Client: The target is a restriction endonuclease from Methanobrevibacter.

Target sequence: MSRYINNCMNEWNVLIEALGQGKQSVLFKKYKSKQDNFLLYPTITYANKKDTLNGFKQKHEEFVKDNLYPTREDKKYEVKYYAEVKDIINIPFIKLINYNYLSIVTTRFIAQELSQNNIYLWLLRVYKLDQPLMLERSPGKLYSHIKDCKIDVENLEPVLSDKEFERIERLIRLAKSGEMVNEYTL

Starting minibinder: SIKEMKRTIWQTFLALAELYQKPVDTGDDLEAYKAVAAALRALQGIYADVLKLKRALNRENGIPNDDD

Structure prediction before any mutation:
Amino acid sequence: MSRYINNCMNEWNVLIEALGQGKQSVLFKKYKSKQDNFLLYPTITYANKKDTLNGFKQKHEEFVKDNLYPTREDKKYEVKYYAEVKDIINIPFIKLINYNYLSIVTTRFIAQELSQNNIYLWLLRVYKLDQPLMLERSPGKLYSHIKDCKIDVENLEPVLSDKEFERIERLIRLAKSGEMVNEYTL
Amino acid sequence: SIKEMKRTIWQTFLALAELYQKPVDTGDDLEAYKAVAAALRALQGIYADVLKLKRALNRENGIPNDDD
């Protein structure tokens, strides 16, 4: 059974690789997702910033350096992952710190970049494509689509096991209940 | 004013969140981290109180609240 899509969500390469390598399963956004699933398409917008380590936790410094730039050939970028939105949580800014341990990005950076009273956490189930593909996208800010082809996303291998993903779900429920988990004393 | 209180809370939140992200290498670092965590919890309570005050002032002045 096959299911072909060409829609994608555009994101910084560092965050796509963090999702694709199982370092996090969430993104923080200004608004809810309008799409339930999409390919993850890398952008170079963050890599062009001065002080590209600003905003990421110090313990992830080497990972960030290694993943600033996506693989690119002309207008085509390497696409490696597919994601499904499993939940969206509305978080008042004052409670963002309760979710700190779920992301390689610092809470200060999230709060400052999004700069609004309420932030949306997107819980993502991420899958690896059977092979990395060099694909060109249409213009778009948050969403776009792949030009000239569609990708079969049925029966892909998840990045996290069911058990590992269930643990992430439990951690989100803990954060939602108001518990501030200290990642240094775990 | 309520607007000024919210702005101060926002600025305080950003400063505390920055401190919360510092590495914890020593026992003194751990104590500082715990103090910052406690301050963040207290700030959450202060923000809740500011919102409660806003709702009470709106009712006193005849201004509808979103949830009322």

Consultant: None of these binders has been made or tested, so all structures and binding effects are computed predictions.

Client: The first design carries E18->I, A37->S and R41->D. Binder E18 forms a salt bridge with target R108, while A37 grazes target M180 and R41 rests against it. What happens?

Consultant: The mutations are predicted to impair binding severely, and no reliable pose emerges. Losing the charge pairing with target R108 and shortening the side chain beside target M180 may both contribute. The starting design stays the reference, the best so far, on which each new design is built.

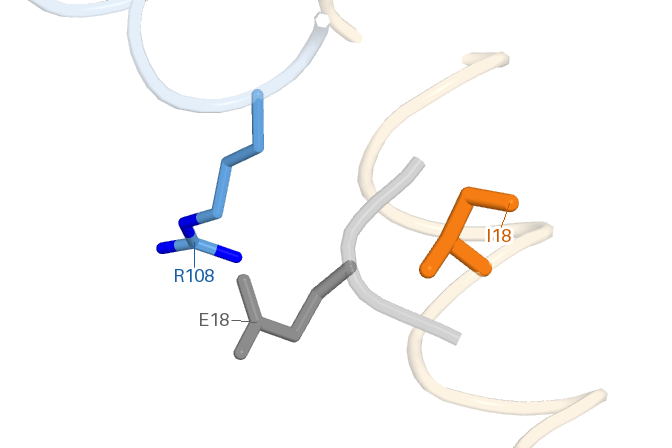
E18->I beside target R108, overlaid on the reference pose, with the old side chain gray, the new one orange and target residues blue. These views use one predicted model apiece and draw its polar contacts as dashes; some don't hold up in repeat predictions, and the text doesn't count them.

Client: What about L14->G, E18->P and Y20->F? Binder L14 lies against target R108 and Q112, E18 pairs with that arginine, and Y20 touches target I97, N100 and M180.

Consultant: Binding is predicted to be greatly impaired, with no dependable placement of the binder. Glycine loosens helices and proline interrupts their backbone hydrogen bonds, so the binder's first helix probably suffers.

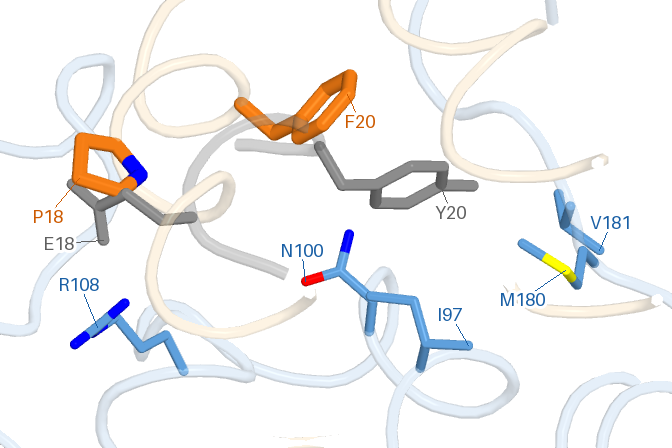
Y20->F and E18->P, overlaid on the reference pose, with target I97, N100, R108 and M180.

Client: And F13->H, K22->H and L43->V? Binder F13 sits against target F93, I94 and T107, K22 brushes target Y184, and L43, on the second helix, meets target I94.

Consultant: This set is predicted to impair binding heavily. The pose is uncertain, but a polar histidine and a shorter valine plausibly give poorer cover to the greasy patch around target I94.

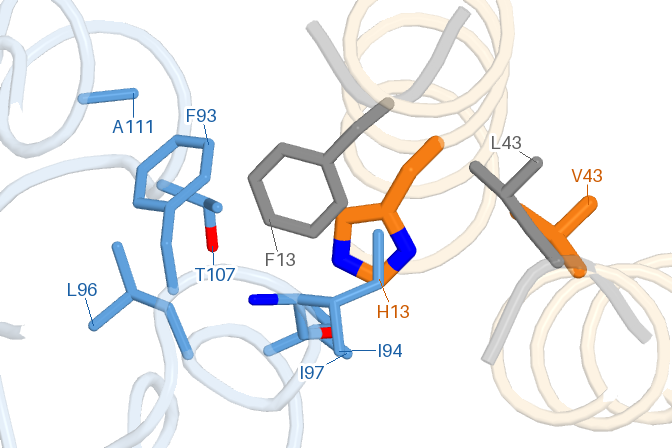
F13->H and L43->V near target F93, I94, I97 and T107.

Client: Suppose we take F13->W, at that same patch, with R41->A, where the arginine leans on target M180?

Consultant: The pair is predicted to impair binding sharply. Tryptophan keeps the old contacts, adds target L96 and A111, and hydrogen-bonds to the backbone of target I94. However, alanine loses target M180, and the hydrogen bonds from binder L14 to target R108 and binder Q44 to target N98 disappear. The larger ring may displace its neighbours, or the missing arginine may be responsible.

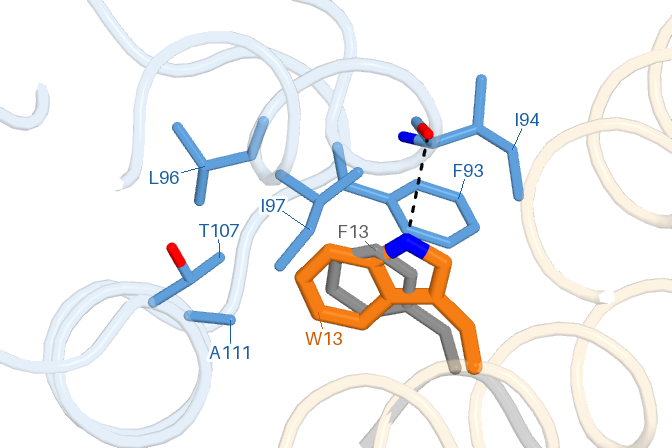
F13->W among target F93, I94, L96, T107 and A111.

Client: How do W10->F, K22->V and V24->R fare? Binder W10 covers target F93, A111 and S115. Target Y184 touches binder V24 and, faintly, K22.

Consultant: Predicted binding is about unchanged, so the starting design remains the reference. Phenylalanine keeps target F93 and A111, the new valine has no lasting contact, and arginine only skims target Y184. Binder F13 and L14 gain contacts with target I97 and A111 respectively, while some of the binder's contacts with target R108 and N100 vanish. A smaller ring seems sufficient at binder position 10.

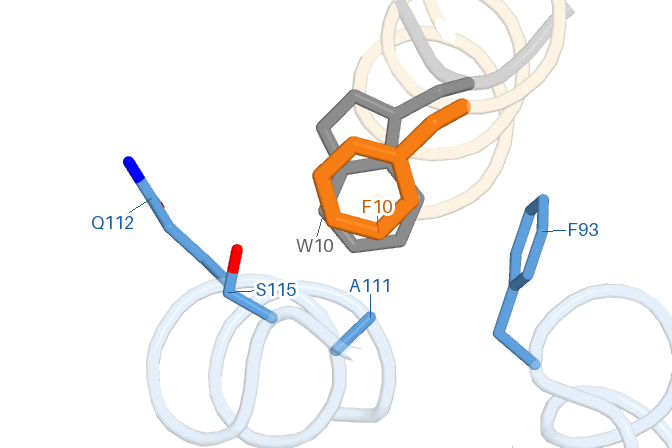
W10->F with target F93, A111, Q112 and S115.

Client: What of F13->Y, L14->G and L40->F? Binder F13 faces target F93 and I94, L14 meets target R108 and Q112, and L40 touches target I97 and M180.

Consultant: They are predicted to impair binding greatly, leaving no trustworthy pose. A hydroxyl in a nonpolar patch, a flexible glycine and a bulkier ring are all possible causes, which this design cannot separate.

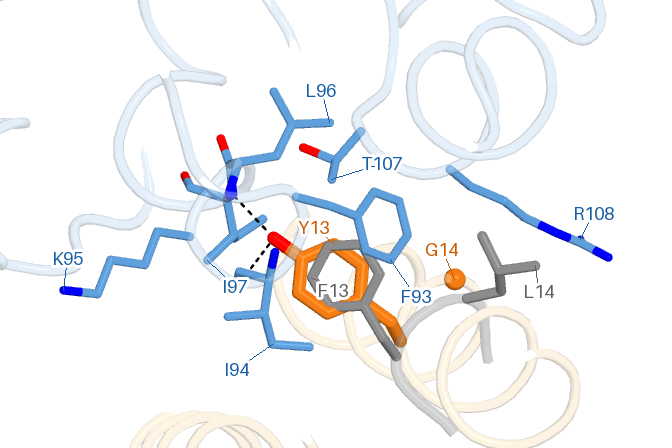
F13->Y and L14->G near target F93, I94, T107 and R108.

Client: Take I9->W, E18->Q and L40->Q. Binder I9 just reaches target F93 and I94, E18 pairs with target R108, and L40 covers target I97 and M180.

Consultant: Here predicted binding is badly impaired, and the new contacts cannot be established. Polar glutamine may suit the hydrophobic surface at target I97 poorly, and tryptophan may crowd the interface edge.

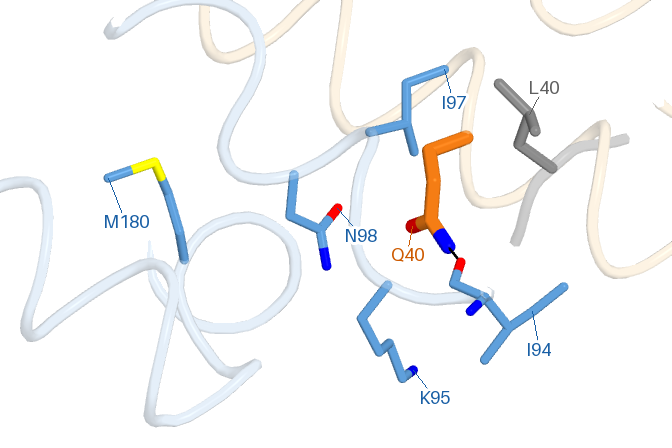
L40->Q beside target I94, I97, N98 and M180.

Client: What if I9->Y, at that edge, accompanies Q44->L? Binder Q44 nestles against target I94 and hydrogen-bonds to its backbone and to target N98.

Consultant: That is predicted to impair binding severely, with no convincing pose. Leucine's side chain cannot form those hydrogen bonds, a likely cost, although the tyrosine could also interfere.

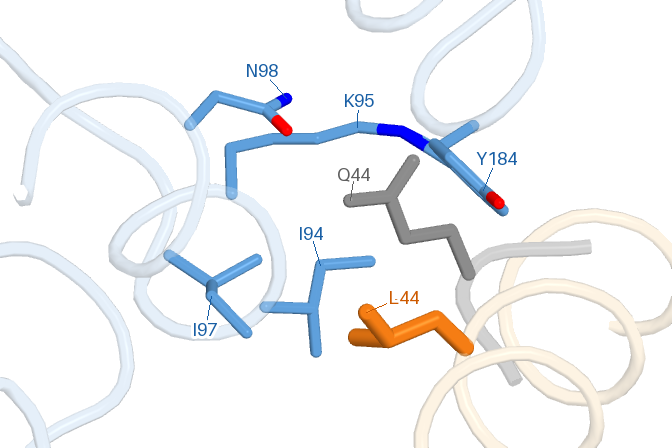
Q44->L with target I94, K95, I97 and N98.

Client: How about W10->N, K22->W and A37->H? Binder W10 lies over target F93, A111 and S115, whereas K22 and A37 make only glancing contact with target Y184 and M180 respectively.

Consultant: Binding is predicted to stay much the same, and these mutations are not carried forward. Asparagine keeps only target F93, the new tryptophan finds no stable partner, and histidine settles against target M180. Binder Y20 trades its contact with that methionine for a hydrogen bond to target E183. Binder F13 and L14 again reach target I97 and A111, though L14 loses its backbone hydrogen bond to target R108 and V24 leaves target Y184. Gains and losses may cancel, and binder position 10 appears not to require a ring.

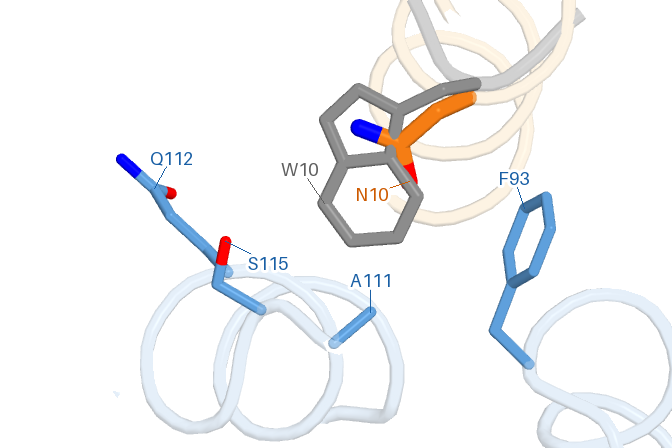
W10->N with target F93, A111, Q112 and S115.

Client: And Y33->T with Q44->L? Binder Y33 hydrogen-bonds to target N182 and lies against target Y184, while Q44 holds target I94 and N98.

Consultant: Together they are predicted to impair binding by a large margin, and no clear pose results. The binder's second helix may lose its anchoring at both sites, though neither mutation is examined alone.

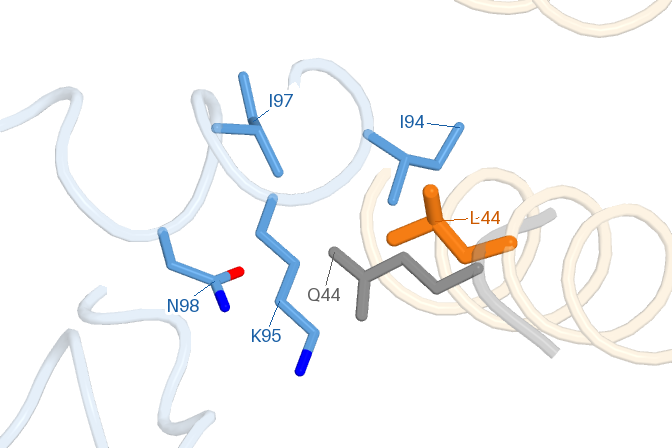
Q44->L, overlaid on the reference pose, with target I94, K95, I97 and N98.

Client: Consider W10->V, A17->S and Q44->W. Binder W10 spans target F93, A111 and S115, A17 rests on target R108, and Q44 has its hydrogen bonds to target I94 and N98.

Consultant: The prediction is a severe impairment of binding, with the binder's placement unresolved. Tryptophan is probably too bulky to stand in for glutamine and cannot reproduce its bonding pattern. Valine and serine also favor helices less than the residues they replace, which could add to the cost.

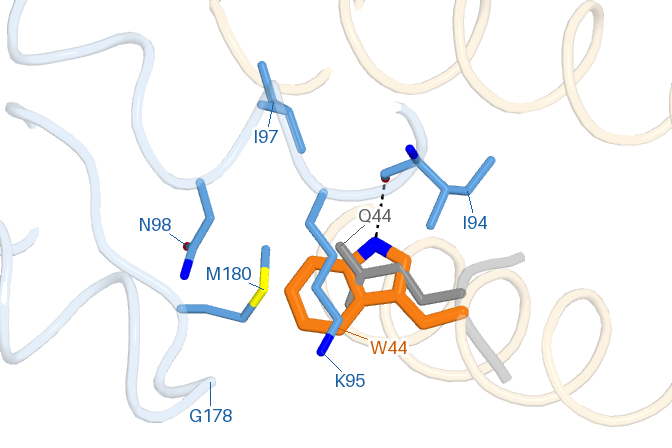
Q44->W near target I94, I97, N98 and M180.

Client: What do F13->Y and L43->A do? Both binder residues touch target I94, and F13 also meets target F93 and T107.

Consultant: They are predicted to impair binding greatly, and no firm pose is available. Alanine removes most of leucine's hydrophobic surface, while tyrosine may bury a hydroxyl without a partner. Either could spoil the fit around target I94.

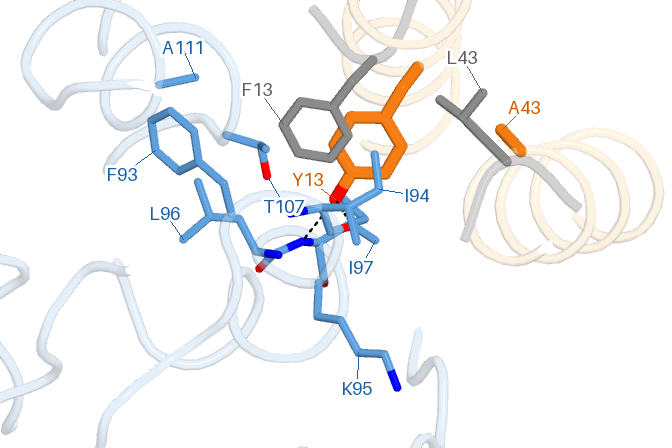
F13->Y and L43->A with target F93, I94, I97 and T107.

Client: What about W10->F, A15->D and E18->Q? Binder W10 covers target F93, A111 and S115, A15 scarcely reaches target R108, and E18 forms the salt bridge with it.

Consultant: This combination is predicted to improve binding, and it becomes the reference. Binder D15 takes over the salt bridge to target R108, while Q18 lies against the same arginine and hydrogen-bonds to it. Binder F10 retains target F93 and A111, and F13 and L14 gain target I97 and A111. Meanwhile, binder A17 slips off target R108, and Y20 moves from target N100 and M180 to N182. Since W10->F also appears in a design with unchanged predicted binding, giving the arginine two polar partners one helical turn apart is an appealing explanation, but no mutation is isolated.

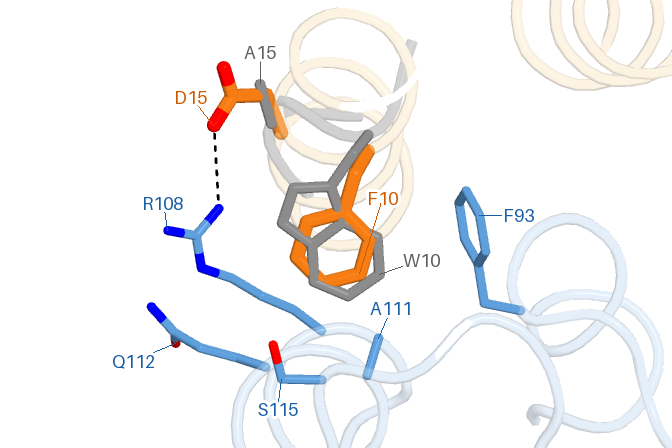
W10->F and A15->D with target F93, R108, A111, Q112 and S115.

Client: On that reference, what follows from D28->K and E60->A? Binder D28 is in the loop between the helices and E60 is on the second helix, and neither has a persistent contact with the target.

Consultant: Binding is predicted to improve, so both mutations join the reference. Lysine merely brushes target Y184, and alanine has no lasting contact. Binder A17 regains target R108, Y20 leaves target N182 to lie against and hydrogen-bond with target E183, and Q21 loses contacts with target I97 and T107. The mutated residues' contacts do not explain the result. Removing negative charge may ease the approach to acidic target E183, or alanine may steady the helix.

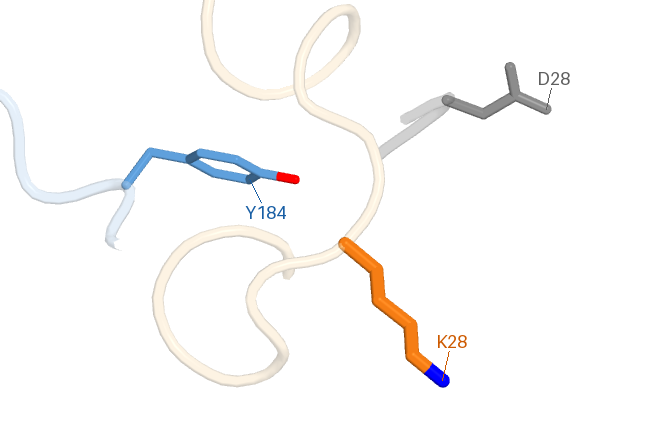
D28->K beside target Y184, with the previous binder overlaid on the new pose.

Client: And Y33->M, A37->V and L40->F? Binder Y33 now hydrogen-bonds to the backbone of target E183 and rests on target Y184, A37 skims target M180, and L40 touches target I97.

Consultant: These are predicted to impair binding, so the reference stands. Valine meets target M180, phenylalanine keeps target I97 and binder V24 gains target Y184, but the new methionine has no consistent contact. Binder D15 also loses its salt bridge, and Y20 lets go of target E183. The added nonpolar contacts probably fail to repay the lost polar ones.

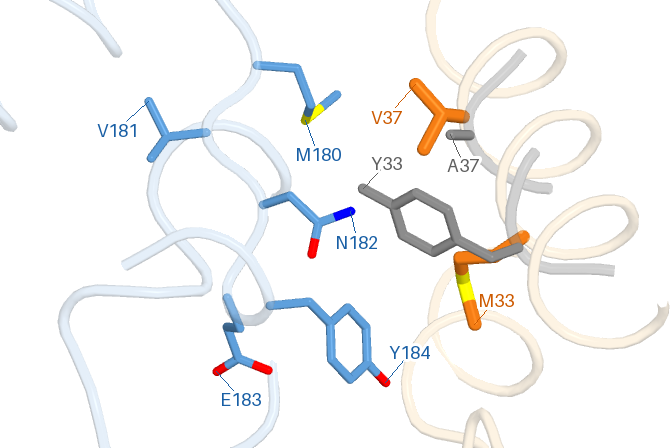
Y33->M and A37->V near target M180, N182, E183 and Y184.

Client: Which design is best overall?

Consultant: The one carrying W10->F, A15->D, E18->Q, D28->K and E60->A. Together these are predicted to improve binding greatly over the start, with a confidently modelled interface.

Final sequence: SIKEMKRTIFQTFLDLAQLYQKPVDTGKDLEAYKAVAAALRALQGIYADVLKLKRALNRANGIPNDDD

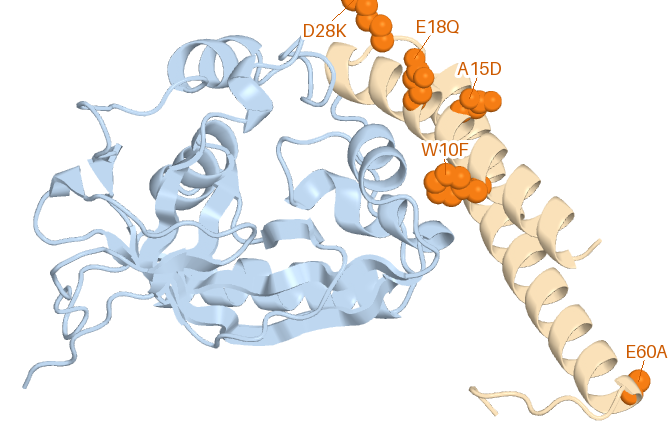
The whole final complex, with the target pale blue, the binder pale orange and side chains that differ from the start as orange spheres.

Client: What does this target want from a binder?

Consultant: The predictions favor a hydrophobic centre, with binder F13, L40, L43 and Y47 covering target F93, I94 and I97. Beside it, binder position 10 accepts phenylalanine in place of tryptophan, and glutamine at position 44 supplies hydrogen bonds to target N98 and the I94 backbone. Around target R108, they favor close packing by binder L14 and A17, an acid at position 15 and a hydrogen-bonding amide at 18. Binder tyrosines 20 and 33 offer both rings and hydrogen bonds to the stretch at target E183 and Y184, while binder R41 rests on target M180.

They argue against replacing binder F13, even with another aromatic, shrinking L43, making L40 polar, or giving up Y33, R41 or Q44. Glycine and proline within the first helix also look costly. Because every design combines mutations, these preferences are inferences from sets of changes.